# Fitting a minibinder to a glutathione transferase

On this glutathione transferase from Rhabditomorpha, the edge of a beta sheet runs beside a largely hydrophobic patch of helices, with charged side chains around the rim. An 83-residue minibinder covers this surface, pairing its third strand with the sheet and laying its helix across the patch. Every structure and binding effect described here is computed, not measured.

Target sequence: MPFEQIPVLEVDGKQLAQSYAICRFLARRYGYAGKTPFEEALVDSIADQIKDYMLEIRPFMVALLGIEEVDVETLKKDIFLPASAKLFRYMKKFLKDNTSGYLVGDSLTWADLYLAEHVAVYGEWFPEMLEGFPEIKSHSEKVRSNPALRQWIETRPETKF

Starting binder: DDEIVIYFSVDEEDGIIILSWRDDDNMDFKLYLALPDDEDMDIDEYIDSHWLYRLVRDIAALAVDDVAVVEDDDGGGYYFVLR

A model of the two together, with the target as the first chain:
């Protein structure tokens, strides 16, 4: 393991660590990482911003796994909702500056997939996170309405998160 | 006729989940994920809810005609066909 940590992707026996590097590698291989070098950099930049948000809400996410004696409602109010609102203000700017309805360029990228999945899953459990952010909800719905994605989303087992 | 079959197995001694597939270019992929700390967790549900797995599945669903997930030992994966 390159950094004594997981996740790790192995490709023909060669190992790649760091989850975001793994995502980027696979997305680039299949054409969902951006169409130009600058678009790829923008996708990476957005993904890094989402990473910062995920780190910020980590105490809330850990509390949802439920060892308990932690006030999940206080963490939602004090950490999750403020952090998600901040992220969504940033993502709105990218969506407004881009007429395609995607975050970068004229087609879907793994940044769209990552944001849309989080919004769909957490928005179902915590619909207040989307109050004031109809553009974020619409973006998630647009991404997940893709026929290929819809098919597997509709057939996968239900999970809490 | 593009297809990806993802096999998964659990290595309890090392505390890892292994997701394996081969794409149409004959490259071998293995994704190593950590087992959940909760020993009572349904492993299939944990995998299906894992954010990195879901993102990989999204990319696969967009890139190929068919994706299936199969447990490598006693069954526990599932099959589906994409168009």
């Amino acid at each position: 393991m390159p950094f004594e940590q997981i996740p790790v992707l192995e490709v023909d026996g060669k190992q790649l660590a760091q989850s975001y590097a793994i995502c980027r590698f696979l997305a680039r291989r299949y054409g969902y990482a951006g169409k130009t070098p600058f678009e790829e950099a923008l996708v990476d930049s957005i993904a890094d911003q989402i990473k910062d948000y995920m780190l910020e809400i980590r105490p809330f996410m850990v509390a949802l796994l439920g060892i308990e004696e932690v006030d999940v409602e206080t963490l939602k109010k004090d950490i999750f909702l403020p952090a998600s609102a901040k992220l969504f203000r940033y993502m709105k700017k990218f969506l407004k500056d881009n007429t395609s309805g995607y975050l970068v360029g004229d087609s879907l990228t793994w940044a769209d997939l990552y944001l849309a999945e989080h919004v769909a899953v957490y928005g179902e459990w915590f619909p207040e996170m989307l109050e004031g952010f109809p553009e974020i909800k619409s973006h998630s719905e647009k991404v997940r309405s893709n026929p290929a994605l819809r098919q597997w989303i509709e057939t996968r087992p239900e999970t809490k998160f | 006729d593009d297809e990806i079959v993802i096999y998964f197995s659990v290595d309890e001694e090392d505390g890892i989940i292994i997701l394996s597939w081969r794409d149409d270019d004959n490259m071998d992929f293995k994704l190593y994920l950590a087992l959940p700390d909760d020993e009572d967790m349904d492993i299939d549900e944990y995998i299906d809810s894992h954010w990195l797995y879901r993102l990989v599945r999204d990319i696969a669903a967009l890139a190929v005609d068919d994706v299936a997930v199969v447990e490598d030992d006693d069954g526990g994966g599932y099959y589906f066909v994409l168009r």

Each variant is made from the running best, initially the starting binder, and compared with it. All replacements are in the binder.

## The paired strand and the helix beside it

M27V leaves predicted affinity about the same. Binder Met27, early in the third strand, rests against target Asp12 and Arg29, while the shorter valine reaches only Arg29. The contact with Asp12 seems to matter little, and the starting binder stays in place.

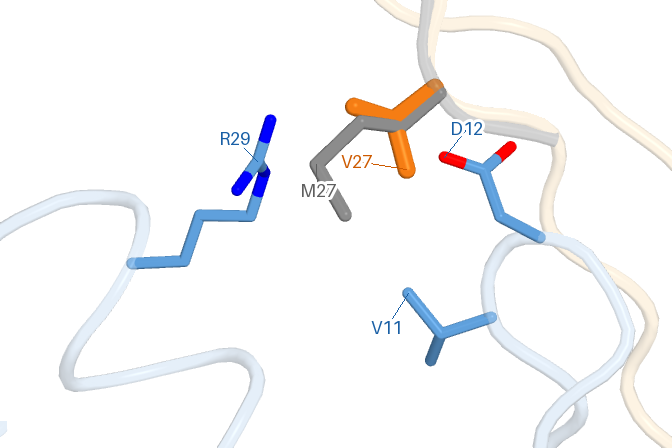
M27V beside target Val11, Asp12 and Arg29, with the old side chain gray, the new one orange and target residues blue. Here and below, any dashes link polar atoms that lie close in one sampled model; the text follows the consensus of the predictions, so the two can differ.

L52F is expected to hurt binding. In the binder's helix, Leu52 touches target Pro7, and phenylalanine extends that to Ser19, Ile22 and Cys23. Yet the binder's strand loses packing against target Glu10, Ile22 and Arg29. The ring may be too bulky to fit without disturbing its neighbours, and it is not kept.

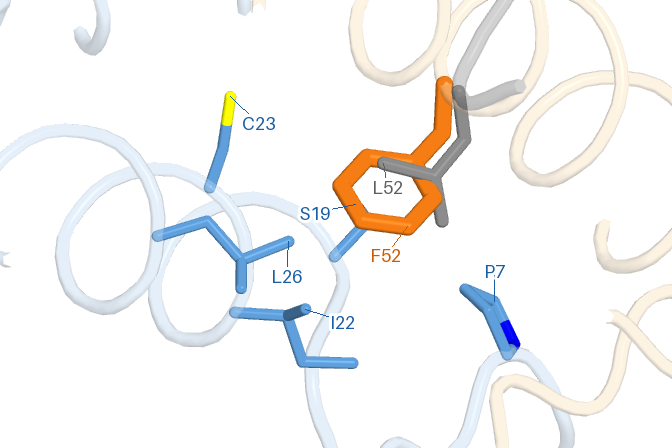
L52F among target Pro7, Ser19, Ile22, Cys23 and Leu26.

L31I + S49A makes no appreciable difference to predicted binding. Isoleucine at strand position 31 holds on to target Leu9 but loses Ile22, and alanine in the helix gives up the serine's contact with target Thr159. New contacts from binder Ile43 to target Leu65 and Ile67 might compensate. Neither replacement goes forward.

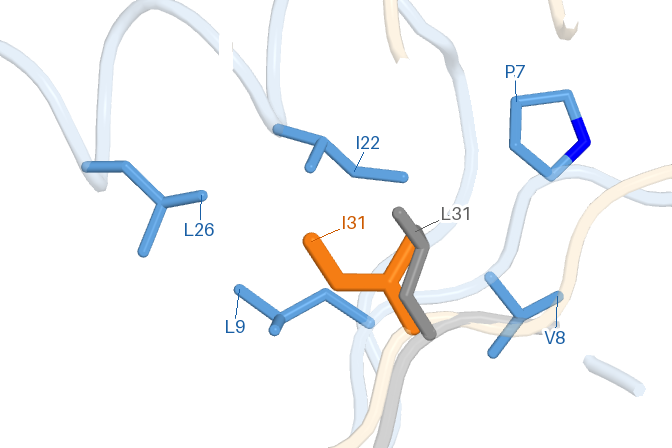
L31I near target Pro7, Val8, Leu9, Ile22 and Leu26.

With K30Y + F80Q, predicted affinity is essentially unchanged, and the pair is set aside. Tyrosine preserves both the packing and the backbone hydrogen bond that binder Lys30 makes with target Glu10. Glutamine at loop position 80 drops the phenylalanine's contact with target Trp152, apparently at little cost.

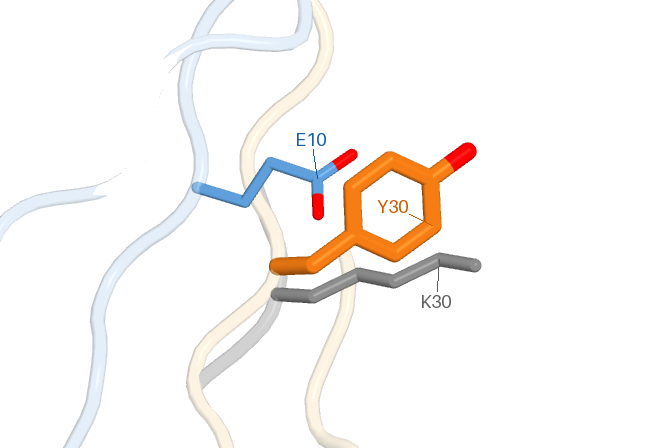
K30Y opposite target Glu10.

## The helical patch and its borders

W51M is predicted to improve binding, and this variant becomes the running best. Methionine in the binder's helix meets the same target residues as the tryptophan: Ser19, Tyr20, Cys23 and Tyr114. Nearby, binder Asp44 gains a salt bridge to target Arg58, and binder Glu45 a hydrogen bond to the backbone of target Ile6, though some strand packing is lost. A slimmer, flexible side chain plausibly lets the helix settle more comfortably.

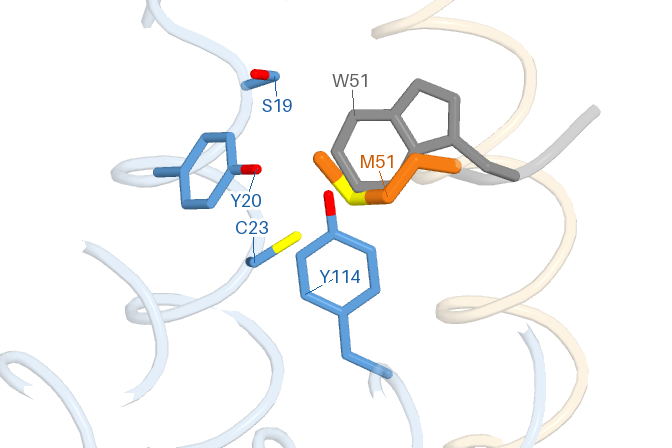
W51M against target Ser19, Tyr20, Cys23 and Tyr114.

V69F is neutral for predicted binding and is not adopted. Binder Val69, on the fourth strand, only grazes target Trp152, whereas phenylalanine lies against it. An added aromatic contact at this border does not appear to be enough.

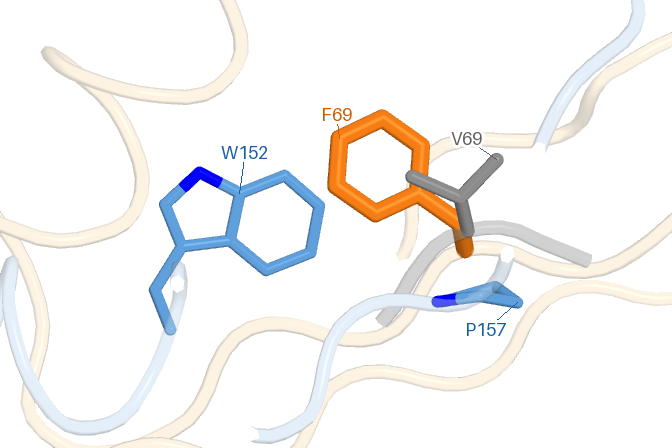
V69F beside target Trp152 and Pro157.

L33Y is predicted to impair binding severely and is discarded. Leucine and tyrosine alike, in the binder's third strand, make only glancing contact with target Ile6 and Pro7, so the direct contacts do not explain the drop. Next door, binder Tyr32 loses its hydrogen bond to target Glu10, and binder Ala34 leaves target Ile6. The larger, more polar ring may unsettle the strand.

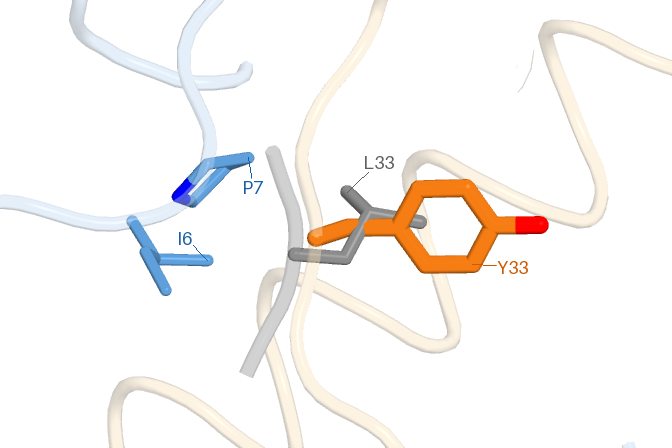
L33Y near target Ile6 and Pro7.

For I17H + L55W, predicted affinity is lower, so the running best stands. Histidine on the second strand loses the contact between binder Ile17 and target Phe161. In the helix, tryptophan trades the leucine's target partners, Leu113 and Tyr114, for Cys23, Leu26, Ala27 and Trp110. Either the lost hydrophobic contact or the extra bulk under the helix could be responsible.

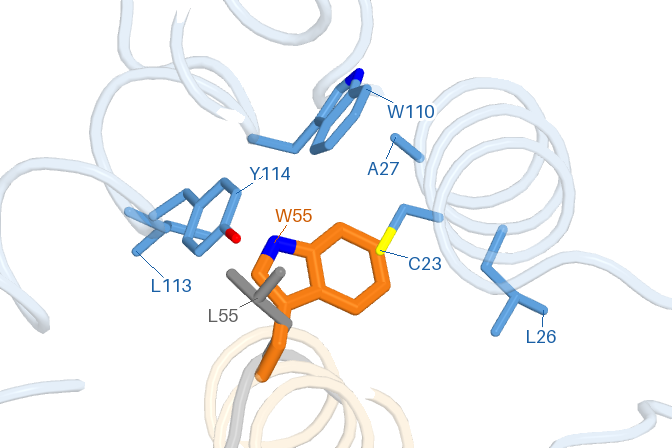
L55W among target Cys23, Leu26, Ala27, Trp110, Leu113 and Tyr114.

## The sheet edge and the adjoining groove

L31A + A34V is expected to hurt and is left behind. Binder Leu31 reaches from the strand to target Leu9 and Ile22, while alanine scarcely brushes Val8 and Leu9. Valine at binder position 34 keeps the alanine's contact with target Ile6. A hydrophobic gap at position 31 is a likely cause, although neither replacement is tested alone.

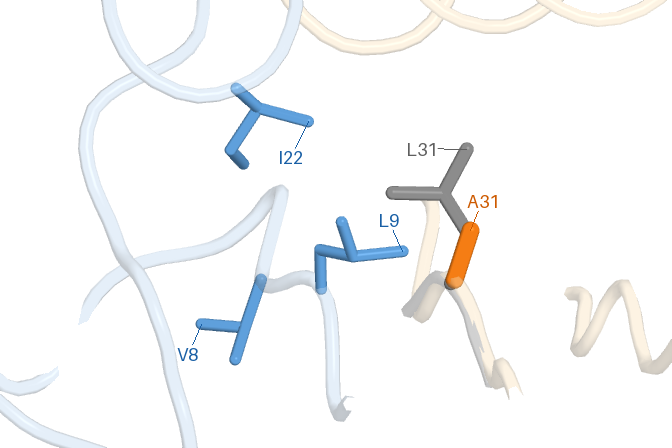
L31A facing target Val8, Leu9 and Ile22.

K30W has little effect on predicted affinity, and lysine stays. The backbone hydrogen bond to target Glu10 survives, as it does with tyrosine. Strands pair through their main chains, which probably explains why such different side chains are tolerated here.

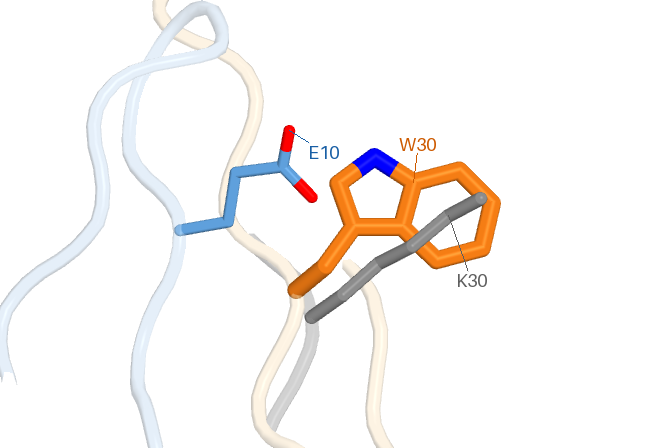
K30W opposite target Glu10.

With L52E + F80V, predicted affinity is much lower, and both are dropped. In the running best, binder Leu52 nestles against target Pro7, Ser19, Ile22 and Cys23, but glutamate keeps only the first two. Binder position 80 has no lasting target contact before or after. Suspicion therefore falls on the glutamate, since taking a charge out of water and into a greasy site is costly.

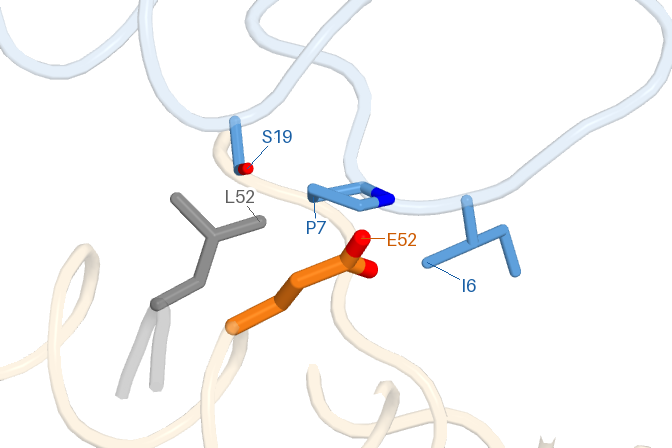
L52E near target Ile6, Pro7 and Ser19, with the old binder superimposed on the new pose.

## The charged rim

R54M + L82F leaves predicted binding where it is and is not retained. Binder Arg54, in the helix, forms a salt bridge with target Glu117 but also sits near the positive charge of target Arg156. Methionine still touches Glu117 while removing both attraction and repulsion, which may roughly cancel. Binder loop position 82 goes from skimming target Pro157, Glu158 and Thr159 to no stable contact.

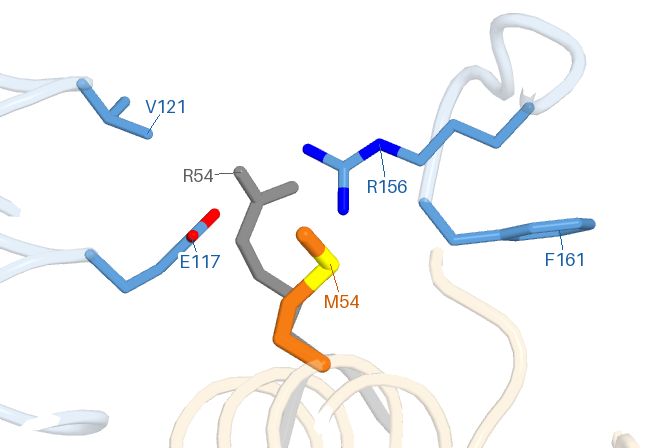
R54M among target Glu117, Val121, Arg156 and Phe161.

R54M + A60L is expected to help, and both replacements join the running best. Methionine again gives up the arginine's charge interactions, this time hardly reaching target Glu117. Further along the helix, leucine meets target Tyr30, where binder Ala60 has no consistent partner, and binder Leu55 and Val56 gain contacts with target Cys23 and Leu26, respectively. Since the other pairing with R54M is neutral, hydrophobic packing by Leu60 is the likelier explanation, but A60L is never tested by itself.

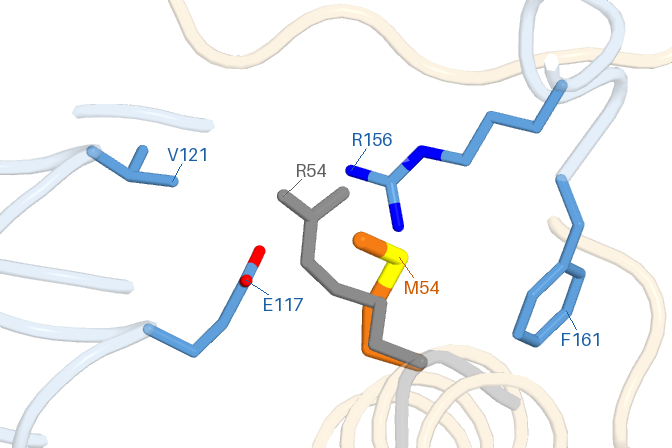
R54M with target Glu117, Val121, Arg156 and Phe161 around it.

F29K + I59V is predicted to impair binding and goes no further. Binder Phe29 spreads from the strand across target Leu9, Val11, Leu26 and Arg29. Lysine loses that packing and brings a positive charge close to the same arginine. In the helix, valine keeps the isoleucine's contact with target Tyr30 but not Ala27. Both replacements remove hydrophobic contact, so both may contribute.

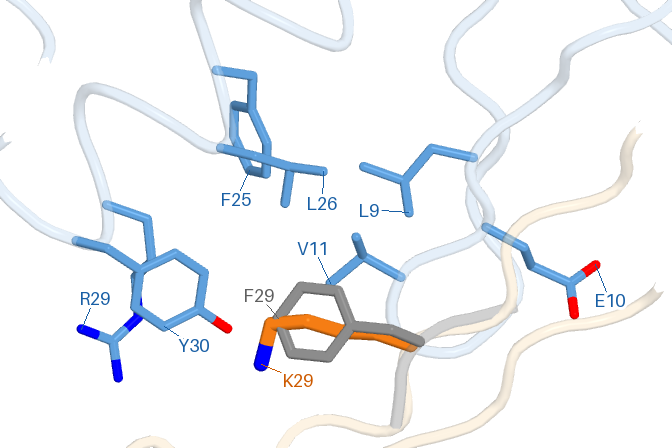
F29K beside target residues including Leu9, Val11, Leu26 and Arg29.

M27V + D28N gives about the same predicted affinity and is not taken up. Valine again keeps target Arg29 and loses Asp12. Asparagine at strand position 28 preserves the backbone hydrogen bonds to target Asp12 and swaps a close approach of negative charges for another hydrogen bond. That looks favorable, but water may already screen the repulsion at this edge.

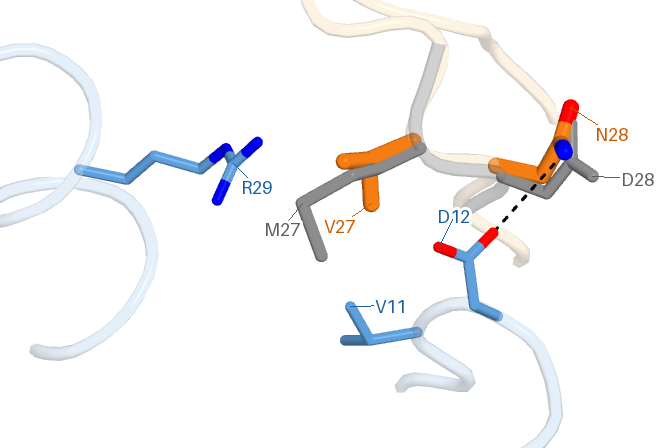
M27V and D28N beside target Val11, Asp12 and Arg29.

## The whole interface

The best design overall carries W51M + R54M + A60L. Its predicted binding is much better than that of the starting binder, and its interface is modelled with confidence.

Final binder: DDEIVIYFSVDEEDGIIILSWRDDDNMDFKLYLALPDDEDMDIDEYIDSHMLYMLVRDILALAVDDVAVVEDDDGGGYYFVLR

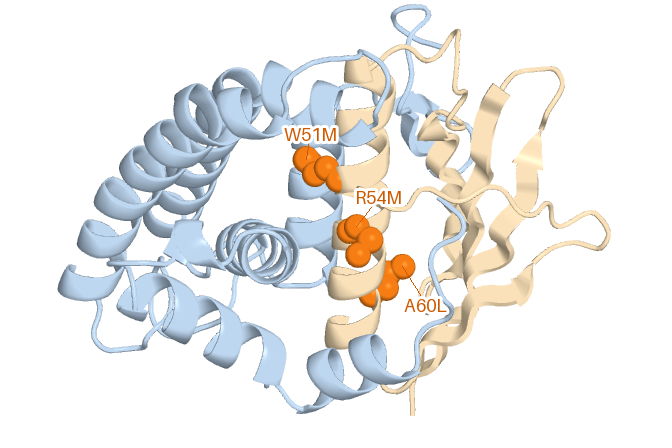
The final complex, with the target pale blue, the binder pale orange and side chains that differ from the start as orange spheres.

The predictions favor a binder that pairs its backbone with target Val8, Glu10 and Asp12, supported by hydrophobic side chains: phenylalanine at binder position 29 and leucine or isoleucine at 31. Along the binder's helix they favor nonpolar residues of moderate size, with methionine at 51, leucine at 52 and 55, and Ile59 and Leu60 against target Tyr30. Several of these preferences rest on paired replacements and remain tentative. Binder positions 27, 28, 30 and 69 tolerate the alternatives tried, and the salt bridge from position 54 appears dispensable.

The same predictions argue against putting charges at binder positions 29 and 52, shrinking 31 to alanine, or exchanging the leucines at 33, 52 and 55 for the aromatic rings tried here. On this surface, they favor a hydrophobic side chain that fits its site over one that simply touches more of the target.